The starting design is a 64-residue minibinder that lays two helices against a mostly helical surface of its target, a tail assembly chaperone from Victivallales (possibly just one domain of it).

Target sequence: MRYIRKINGYVEESPIPPYRGAEYYAAHGYLRSDSTLPLSRLDIVNGEIIELPEPEPTEEWVDKEAFINALYALIPADQLAAALQNPDTFKQGIAGLALLTSDAAPGGQIDLMDPRVPAWLAAFDLTLEAVRAKMEESAEAQAEQEVTNAD

Starting binder: SLEELIEEKRREVMRLLERLQRVKEEEEEEEEEEREEEELRIKKRIFYLMFEIADIFKEMVRSQ

This is the structural model for those sequences.
């Protein structure tokens, strides 16, 4: 349970923990919310709390192999060598991969919507958009090859 | 030990990076496509090794 209000266009929670009576919070402009949604999914209109529609999906799981195939296709040999020959950069790269492939990730997949993915890719001057585009290109090429072989 | 296994795989990555540089420095027009294929194979091995090292690293963290 939280007490929330809209200030300067944003929904915020009361800094006072919700153990006081509702009249206390109402005197400061707060409304009671039993929603478990993050505040970014809530709005207040005409004194009513409204749950906003779910935004675009917050996750995009892709196979680890497809991700690797995009990486080695996109990263020039010189840039890969420069990044990996520095021992500190190498260790940071490994630690980042360990996080991206944590036990919480399902079945050897990587969530492209994890904000650590673009951070990790930046070490190779890659964007998430470039990686997605390469993966899509490879998937289309594979699909076309499968159709040809079926013939 | 897990540290020794990581170090062994790290040395293999370094050896592959050296091989990658030698392959890239070969500039024979008649072998351009073969050279590009070899570069891709080497880069692929490097990334698979990095993921293997990451798996070992996760095991080391759990054992602490």
């Amino acid at each position: 349970m939280r007490y929330i209000r809209k200030i300067n266009g944003y929904v915020e929670e009361s800094p006072i923990p919700p153990y006081r009576g509702a009249e206390y919070y109402a005197a400061h402009g707060y409304l009671r919310s039993d929603s478990t949604l993050p505040l970014s999914r809530l709005d207040i209109v005409n004194g009513e709390i409204i749950e906003l529609p779910e935004p675009e999906p917050t996750e995009e799981w892709v196979d680890k192999e497809a991700f690797i195939n995009a990486l080695y296709a996109l990263i020039p040999a010189d840039q890969l060598a420069a990044a990996l020959q520095n021992p500190d950069t190498f260790k940071q790269g490994i630690a980042g991969l360990a996080l991206l492939t944590s036990d919480a990730a399902p079945g050897g997949q990587i969530d492209l919507m994890d904000p650590r993915v673009p951070a990790w890719l930046a070490a190779f001057d890659l964007t998430l958009e470039a990686v997605r585009a390469k993966m899509e290109e490879s998937a289309e090429a594979q699909a076309e090859q499968e159709v040809t072989n079926a013939d | 030990s897990l540290e020794e296994l990581i170090e062994e795989k790290r040395r293999e990555v370094m050896r592959l990076l050296e091989r990658l540089q030698r392959v890239k420095e070969e500039e024979e027009e008649e072998e351009e496509e073969e050279r590009e294929e070899e570069e891709l194979r080497i880069k692929k091995r490097i990334f698979y090794l990095m993921f293997e090292i990451a798996d070992i690293f996760k095991e080391m963290v759990r054992s602490q």

Nothing here has been tested at the bench, so the structures and all effects on binding are computed predictions.

The binder's first helix runs past target Phe90, Leu84, Ala81 and Asp78. Its second helix crosses a largely hydrophobic stretch from target Ile68 and Tyr72 to Ile94, Leu97 and Thr101. Each round alters the parent, meaning the best binder so far.

## Round 1: Phe47Tyr

With Phe47Tyr, interaction with the target is predicted to be strongly disfavoured. Binder Phe47, on the second helix, sits among target Leu71, Tyr72, Ile75 and Leu80, whereas the variant cannot be placed with confidence. The likely problem is the added hydroxyl, which is costly to bury among greasy side chains without a hydrogen-bond partner. The parent stays.

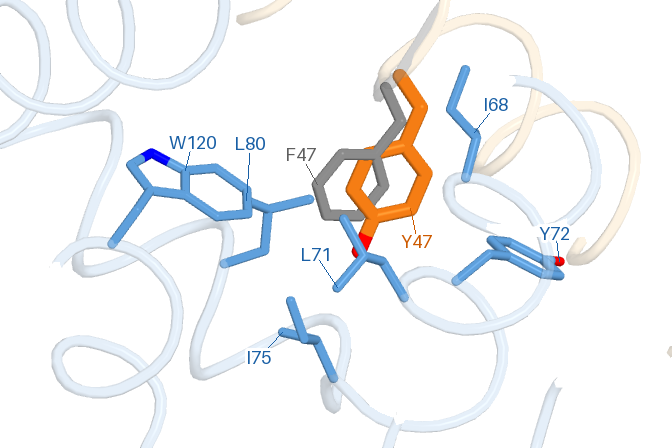
Phe47Tyr beside target Leu71, Tyr72, Ile75 and Leu80, with the old side chain gray, the new one orange and target residues blue. The close-ups each come from a single predicted structure, whose polar contacts are dashed; the text follows the consensus of the predictions, so the two can differ.

## Round 2: Lys43Arg and Phe51Leu

Together, Lys43Arg and Phe51Leu appear highly detrimental to predicted binding. In the parent's second helix, Lys43 hydrogen-bonds to the backbone of target Tyr72 and Ile75, while Phe51 nestles among target Lys64, Phe67, Ile68, Leu97, Thr101 and Ile110. No reliable pose emerges for the variant. Arginine may fit the backbone site poorly, or leucine may underfill the pocket, but this round cannot separate the two. Both are dropped.

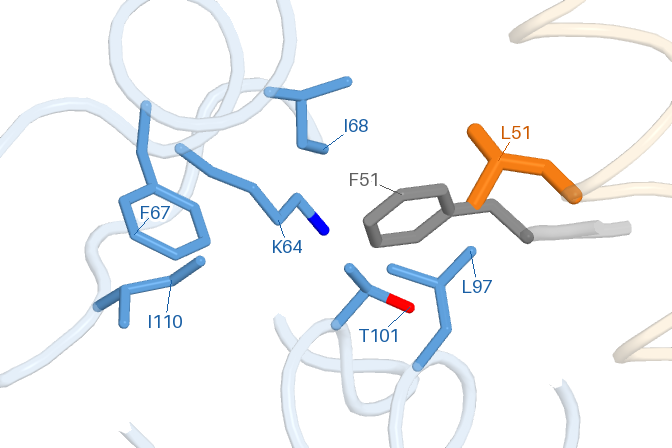
Phe51Leu with target Lys64, Phe67, Ile68, Leu97, Thr101 and Ile110.

## Round 3: Met14Thr

Should Met14Thr be made, recognition of the target is expected to deteriorate. Met14 reaches from the binder's first helix to target Gln85 and Phe90, and threonine keeps no steady contact, probably because it is too short. Small gains elsewhere, such as binder Tyr48 meeting target Glu65, do not compensate. Methionine stays.

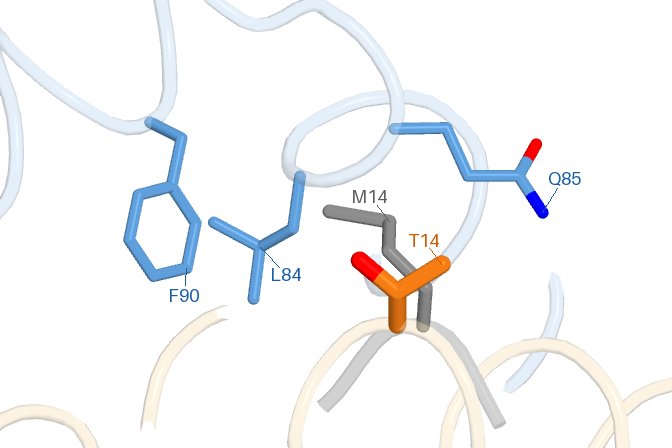
Met14Thr near target Leu84, Gln85 and Phe90.

## Round 4: Ala54Tyr

The Ala54Tyr variant probably binds far worse, going by the prediction. Binder Ala54 lies against target Leu97 and Ala98, and with tyrosine there the pose becomes uncertain. My inference is that the helices approach too closely here to admit a ring. Alanine is kept.

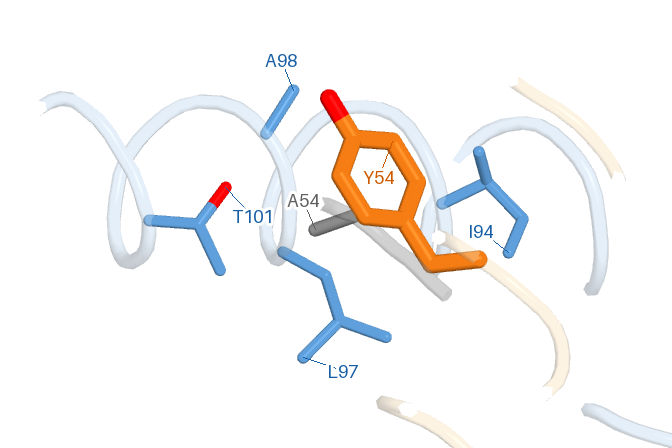
Ala54Tyr facing target Ile94, Leu97, Ala98 and Thr101.

## Round 5: Ile46Met

The Ile46Met variant is modelled to engage the target less strongly than the parent. Ile46, on the binder's second helix, leans on target Leu80, but the methionine version has no dependable placement. Both residues are hydrophobic, so the compact, branched shape of isoleucine may be what matters. The change is discarded.

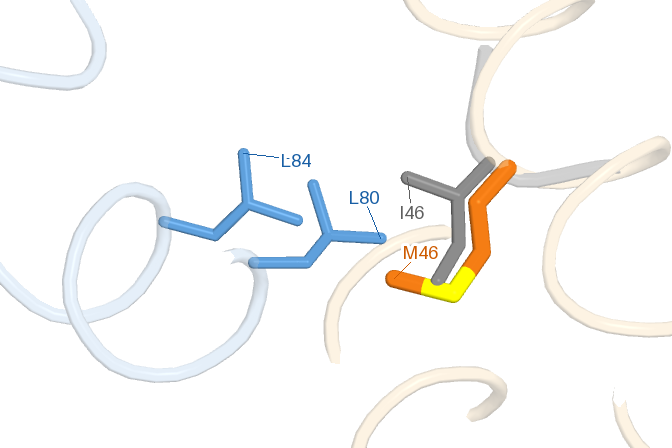
Ile46Met next to target Leu80 and Leu84.

## Round 6: Phe47His

Phe47His greatly weakens predicted binding. The parent's contacts with target Leu71, Tyr72, Ile75 and Leu80 give way to an uncertain pose. Histidine, like tyrosine, keeps a ring but adds polarity, which suggests that being aromatic is not enough in this pocket. Phe47 remains.

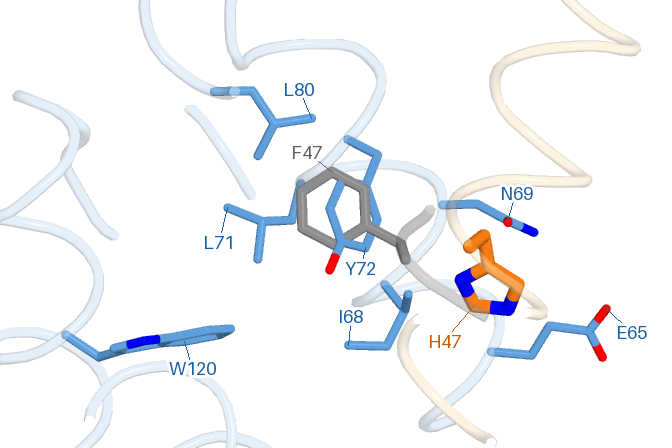
Phe47His among target Ile68, Leu71, Tyr72, Leu80 and Trp120.

## Round 7: Leu40Asn

With Leu40Asn, interaction with the target is predicted to be favoured. Binder residue 40, on the second helix, touches target Tyr72 both before and after, and binder Phe47 now also reaches target Ile68. A smaller, polar side chain may suit the edge of the interface and let the helix settle, though the contacts do not establish that. This variant becomes the parent.

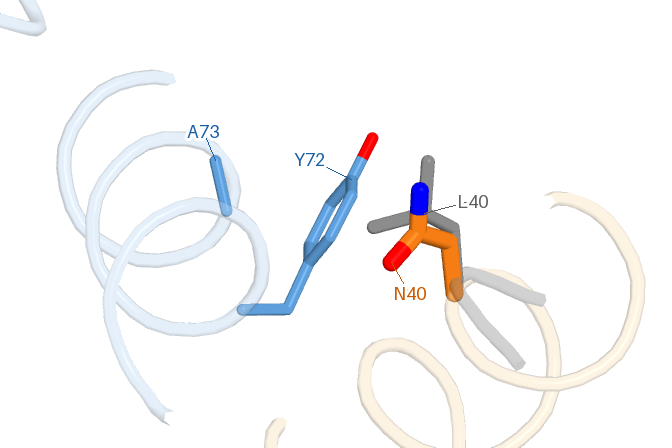
Leu40Asn beside target Tyr72 and Ala73.

## Round 8: Ile53Lys

Ile53Lys appears severely detrimental to computed binding. Ile53, on the binder's second helix, rests against target Phe90 and Ile94, and the lysine variant finds no convincing pose. A charged group is presumably a poor match for these nonpolar neighbours. The parent is unchanged.

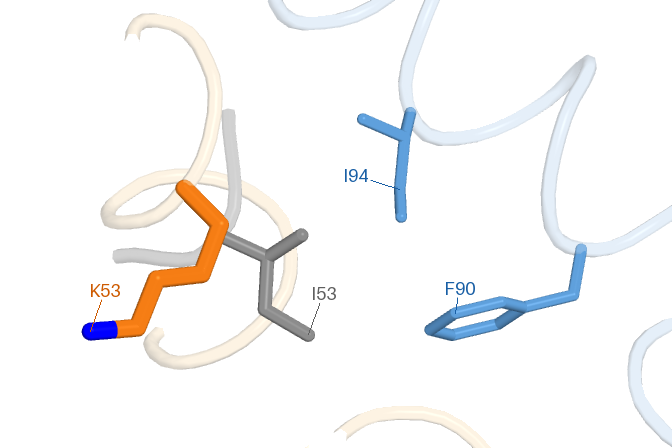
Ile53Lys with target Phe90 and Ile94.

## Round 9: Arg10Ile

Should Arg10Ile be made, predicted recognition continues essentially unaltered. Isoleucine touches target Phe90 from the first helix just as arginine does, so the charge seems dispensable. Other contacts shuffle: binder Leu17 gains target Gln85, for example, while binder Ile46 loses target Leu80 and binder Ile53 loses target Phe90. With no net benefit, Arg10 stays.

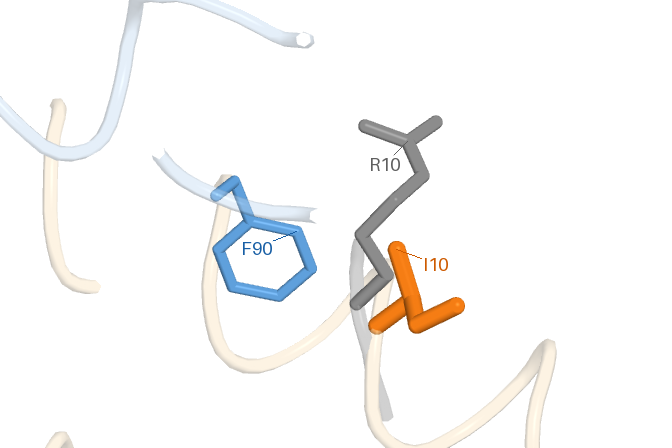
Arg10Ile against target Phe90.

## Round 10: Phe57Met

The Phe57Met variant probably binds worse, according to the model. In this parent, Phe57 on the second helix only grazes target Ile94 and Ala98. Methionine makes firmer contact with Ile94, and salt bridges appear from binder Lys44 to target Glu65 and from binder Arg62 to target Asp103. Binder Phe47 loses target Ile75, however, which may contribute, though the contacts give no clear explanation. Phe57 is retained.

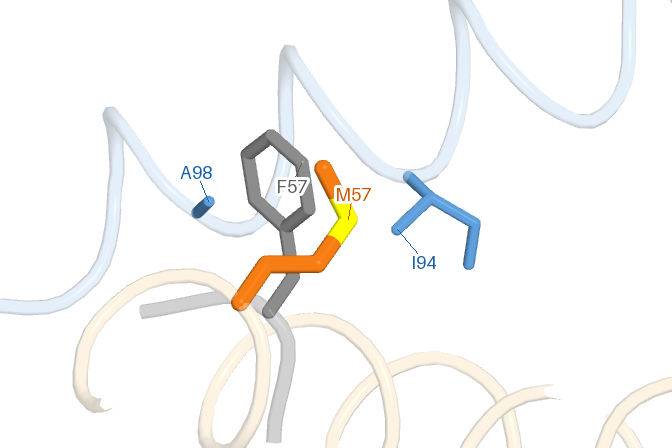
Phe57Met near target Ile94 and Ala98.

## Round 11: Gln21Ser and Ile53Pro

The variant with Gln21Ser and Ile53Pro is predicted to engage the target far less strongly than the parent, and its pose is unreliable. Gln21, on the first helix, only brushes target Ala81, while Ile53 covers target Phe90 and Ile94. Proline is the natural suspect, since it disrupts helical hydrogen bonding and removes a hydrophobic branch, but neither change is tested alone. Neither is kept.

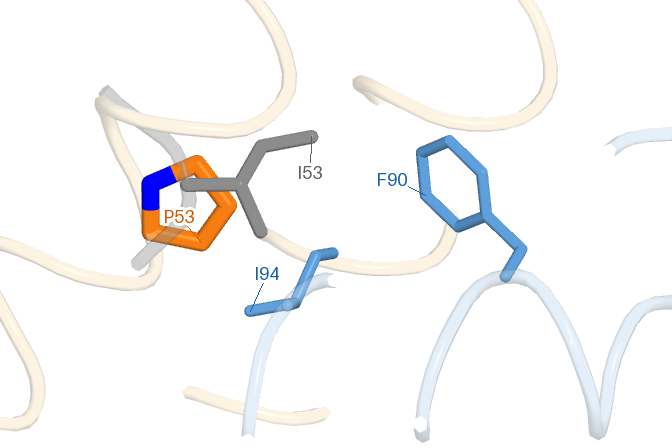
Ile53Pro beside target Phe90 and Ile94.

## Round 12: Arg10Val

Arg10Val has no appreciable effect on predicted binding. Valine still meets target Phe90, suggesting that a modest hydrocarbon surface is enough. Binder Ile46 and Ile53 lose the same contacts as in round 9, while binder Glu39 and Lys43 pick up target Ala77. The parent stands.

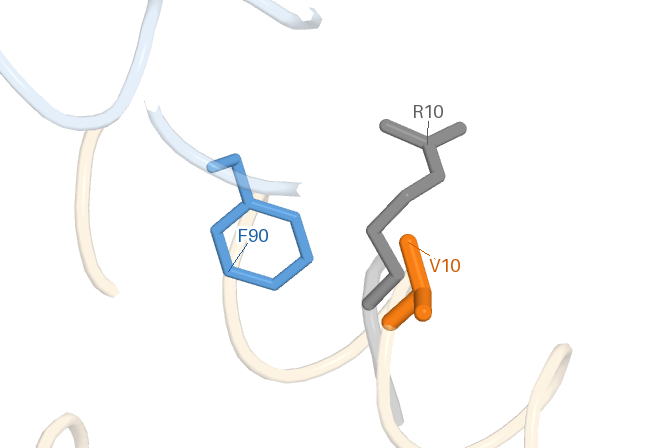
Arg10Val against target Phe90.

## Round 13: Phe51Ile

With Phe51Ile, the modelled interaction is heavily disfavoured. Isoleucine keeps target Lys64, Ile68 and Leu97 but no longer reaches Phe67, Thr101 or Ile110. The pocket seems to need the length and breadth of the phenyl ring, a reading that also fits the leucine variant in round 2. Phe51 stays.

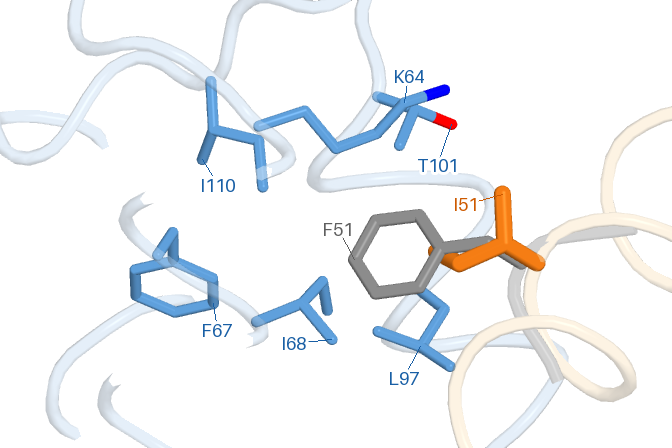
Phe51Ile among target Lys64, Phe67, Ile68, Leu97, Thr101 and Ile110.

## Round 14: Gln21Leu

Gln21Leu appears beneficial to predicted binding. Where glutamine merely skims target Ala81, leucine sits properly against it. Alanine's methyl group offers nothing to a polar amide, so a helix-friendly hydrophobic residue is plausibly the better partner. Leu21 joins Asn40 in the new parent.

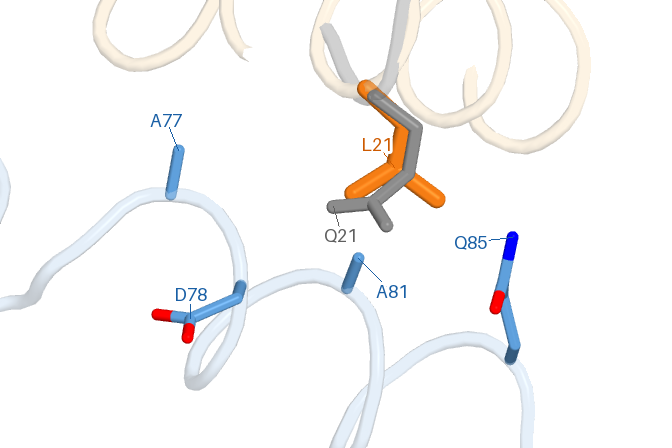
Gln21Leu near target Ala77, Asp78, Ala81 and Gln85.

## Round 15: Arg10His and Leu21Met

Should Arg10His and Leu21Met both be made, recognition is expected to stay about the same. Binder His10 keeps the contact with target Phe90, binder Met21 touches target Asp78 as well as Ala81, and binder Met50 gains target Phe90. Both substitutions look tolerable, although opposing effects could be cancelling. Neither is carried forward.

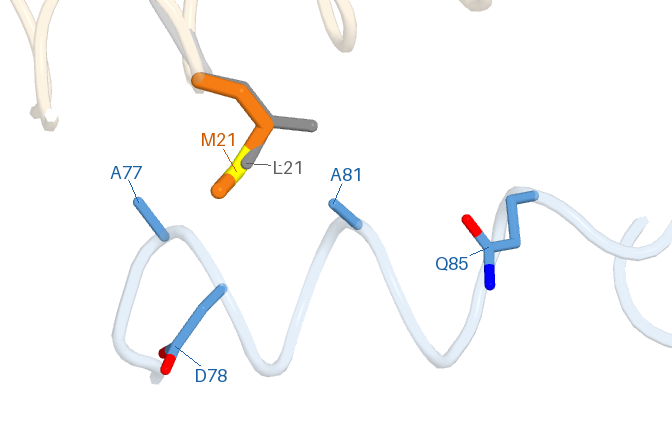
Leu21Met alongside target Ala77, Asp78, Ala81 and Gln85.

## Round 16: Phe47Tyr

On the current parent, the Phe47Tyr variant probably binds much worse, the same prediction as in round 1. This time there is a pose to inspect: tyrosine keeps target Ile68, Leu71, Tyr72 and Leu80 but loses Ile75. So large a penalty with most contacts intact fits the idea that the pocket resists polar groups. Phe47 is kept.

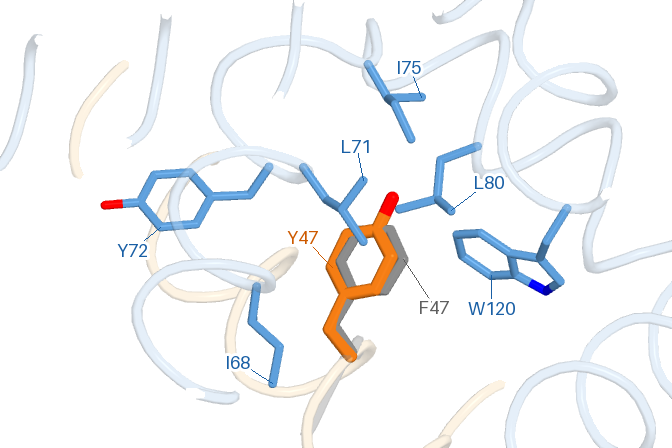
Phe47Tyr surrounded by target Ile68, Leu71, Tyr72, Ile75, Leu80 and Trp120.

## Round 17: Glu8Arg and Glu26Gly

The variant with Glu8Arg and Glu26Gly is computed to engage the target more strongly than the parent. Both positions lie on the binder's first helix and have no steady target contact before or after, so the interface does not explain the gain. Removing acidic residues from a glutamate-rich binder might ease charge repulsion, but that is a guess, and neither change can be credited alone. Both enter the parent.

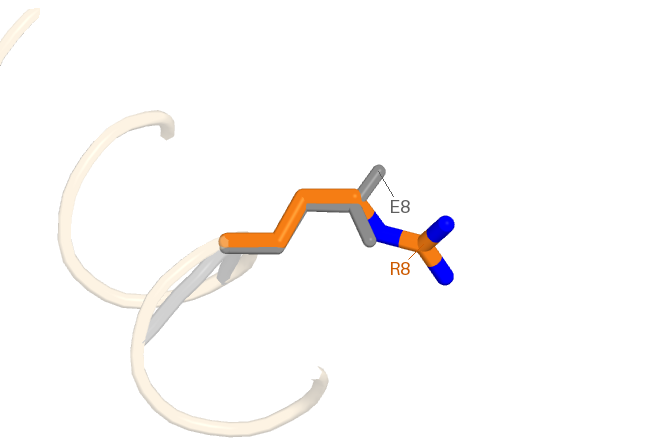
Glu8Arg, with no target residue close enough to be drawn.

## Round 18: Leu21Val and Lys43Phe

Combining Leu21Val with Lys43Phe sharply weakens predicted binding. Binder Leu21 touches target Asp78 and Ala81 in this parent, whereas valine hardly reaches Ala81. Binder Phe43 spreads over target Ile68, Leu71, Tyr72, Ile75 and Leu80, but cannot make lysine's hydrogen bonds to the target backbone. Binder Lys44 and Phe47 also lose target Tyr72, as though the new ring crowds them. Either change could be responsible, and both are dropped.

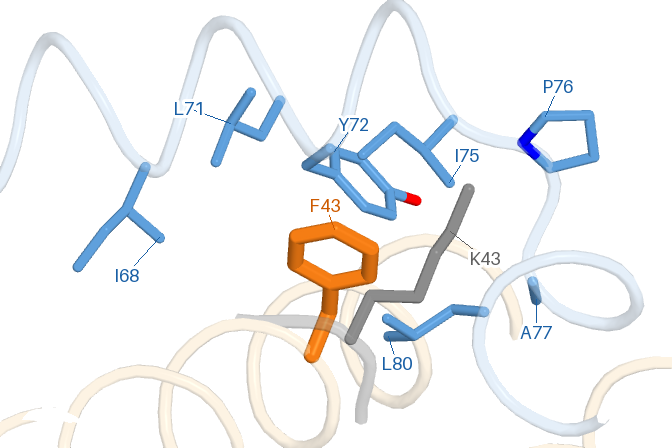
Lys43Phe with target Ile68, Leu71, Tyr72, Ile75 and Leu80.

## What the predictions favour

The best design is the one from round 17, carrying Glu8Arg, Gln21Leu, Glu26Gly and Leu40Asn. It is predicted to bind far better than the start, with a confidently modelled interface.

Final binder: SLEELIERKRREVMRLLERLLRVKEGEEEEEEEEREEEENRIKKRIFYLMFEIADIFKEMVRSQ

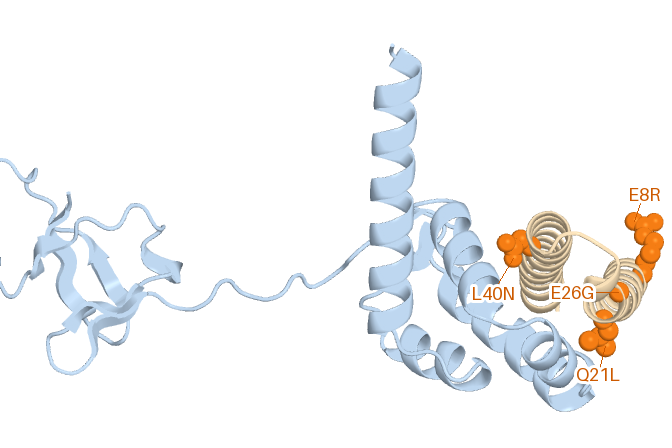
The final complex, with the target pale blue, the binder pale orange and the side chains that differ from the start as orange spheres.

The predictions favour a closely fitted hydrophobic core on the binder's second helix. That means phenylalanine at 47 for the pocket around target Leu71, Ile75 and Leu80, and phenylalanine at 51 for the one around target Phe67 and Leu97. Around these, they favour small Ala54, branched Ile46 and Ile53, and Phe57 over methionine. Binder Leu17 and Met50 also line the interface but are never varied.

On the first helix, the models prefer a long nonpolar side chain at 14 for target Phe90, and leucine, or perhaps methionine, at 21 over target Ala81. Position 10 is permissive.

Polar residues appear best suited to the margins. Binder Asn40 sits by target Tyr72, binder Lys43 and Lys58 hydrogen-bond to the target backbone, and binder Lys24 and Lys44 form salt bridges with target Asp78 and Glu65 respectively. Lys43 looks worth keeping, though it is only ever replaced alongside another change.

The things to avoid, on these predictions, are polar rings at 47, a smaller aliphatic side chain at 51, bulk at 54, charge or probably proline at 53, and a short side chain at 14.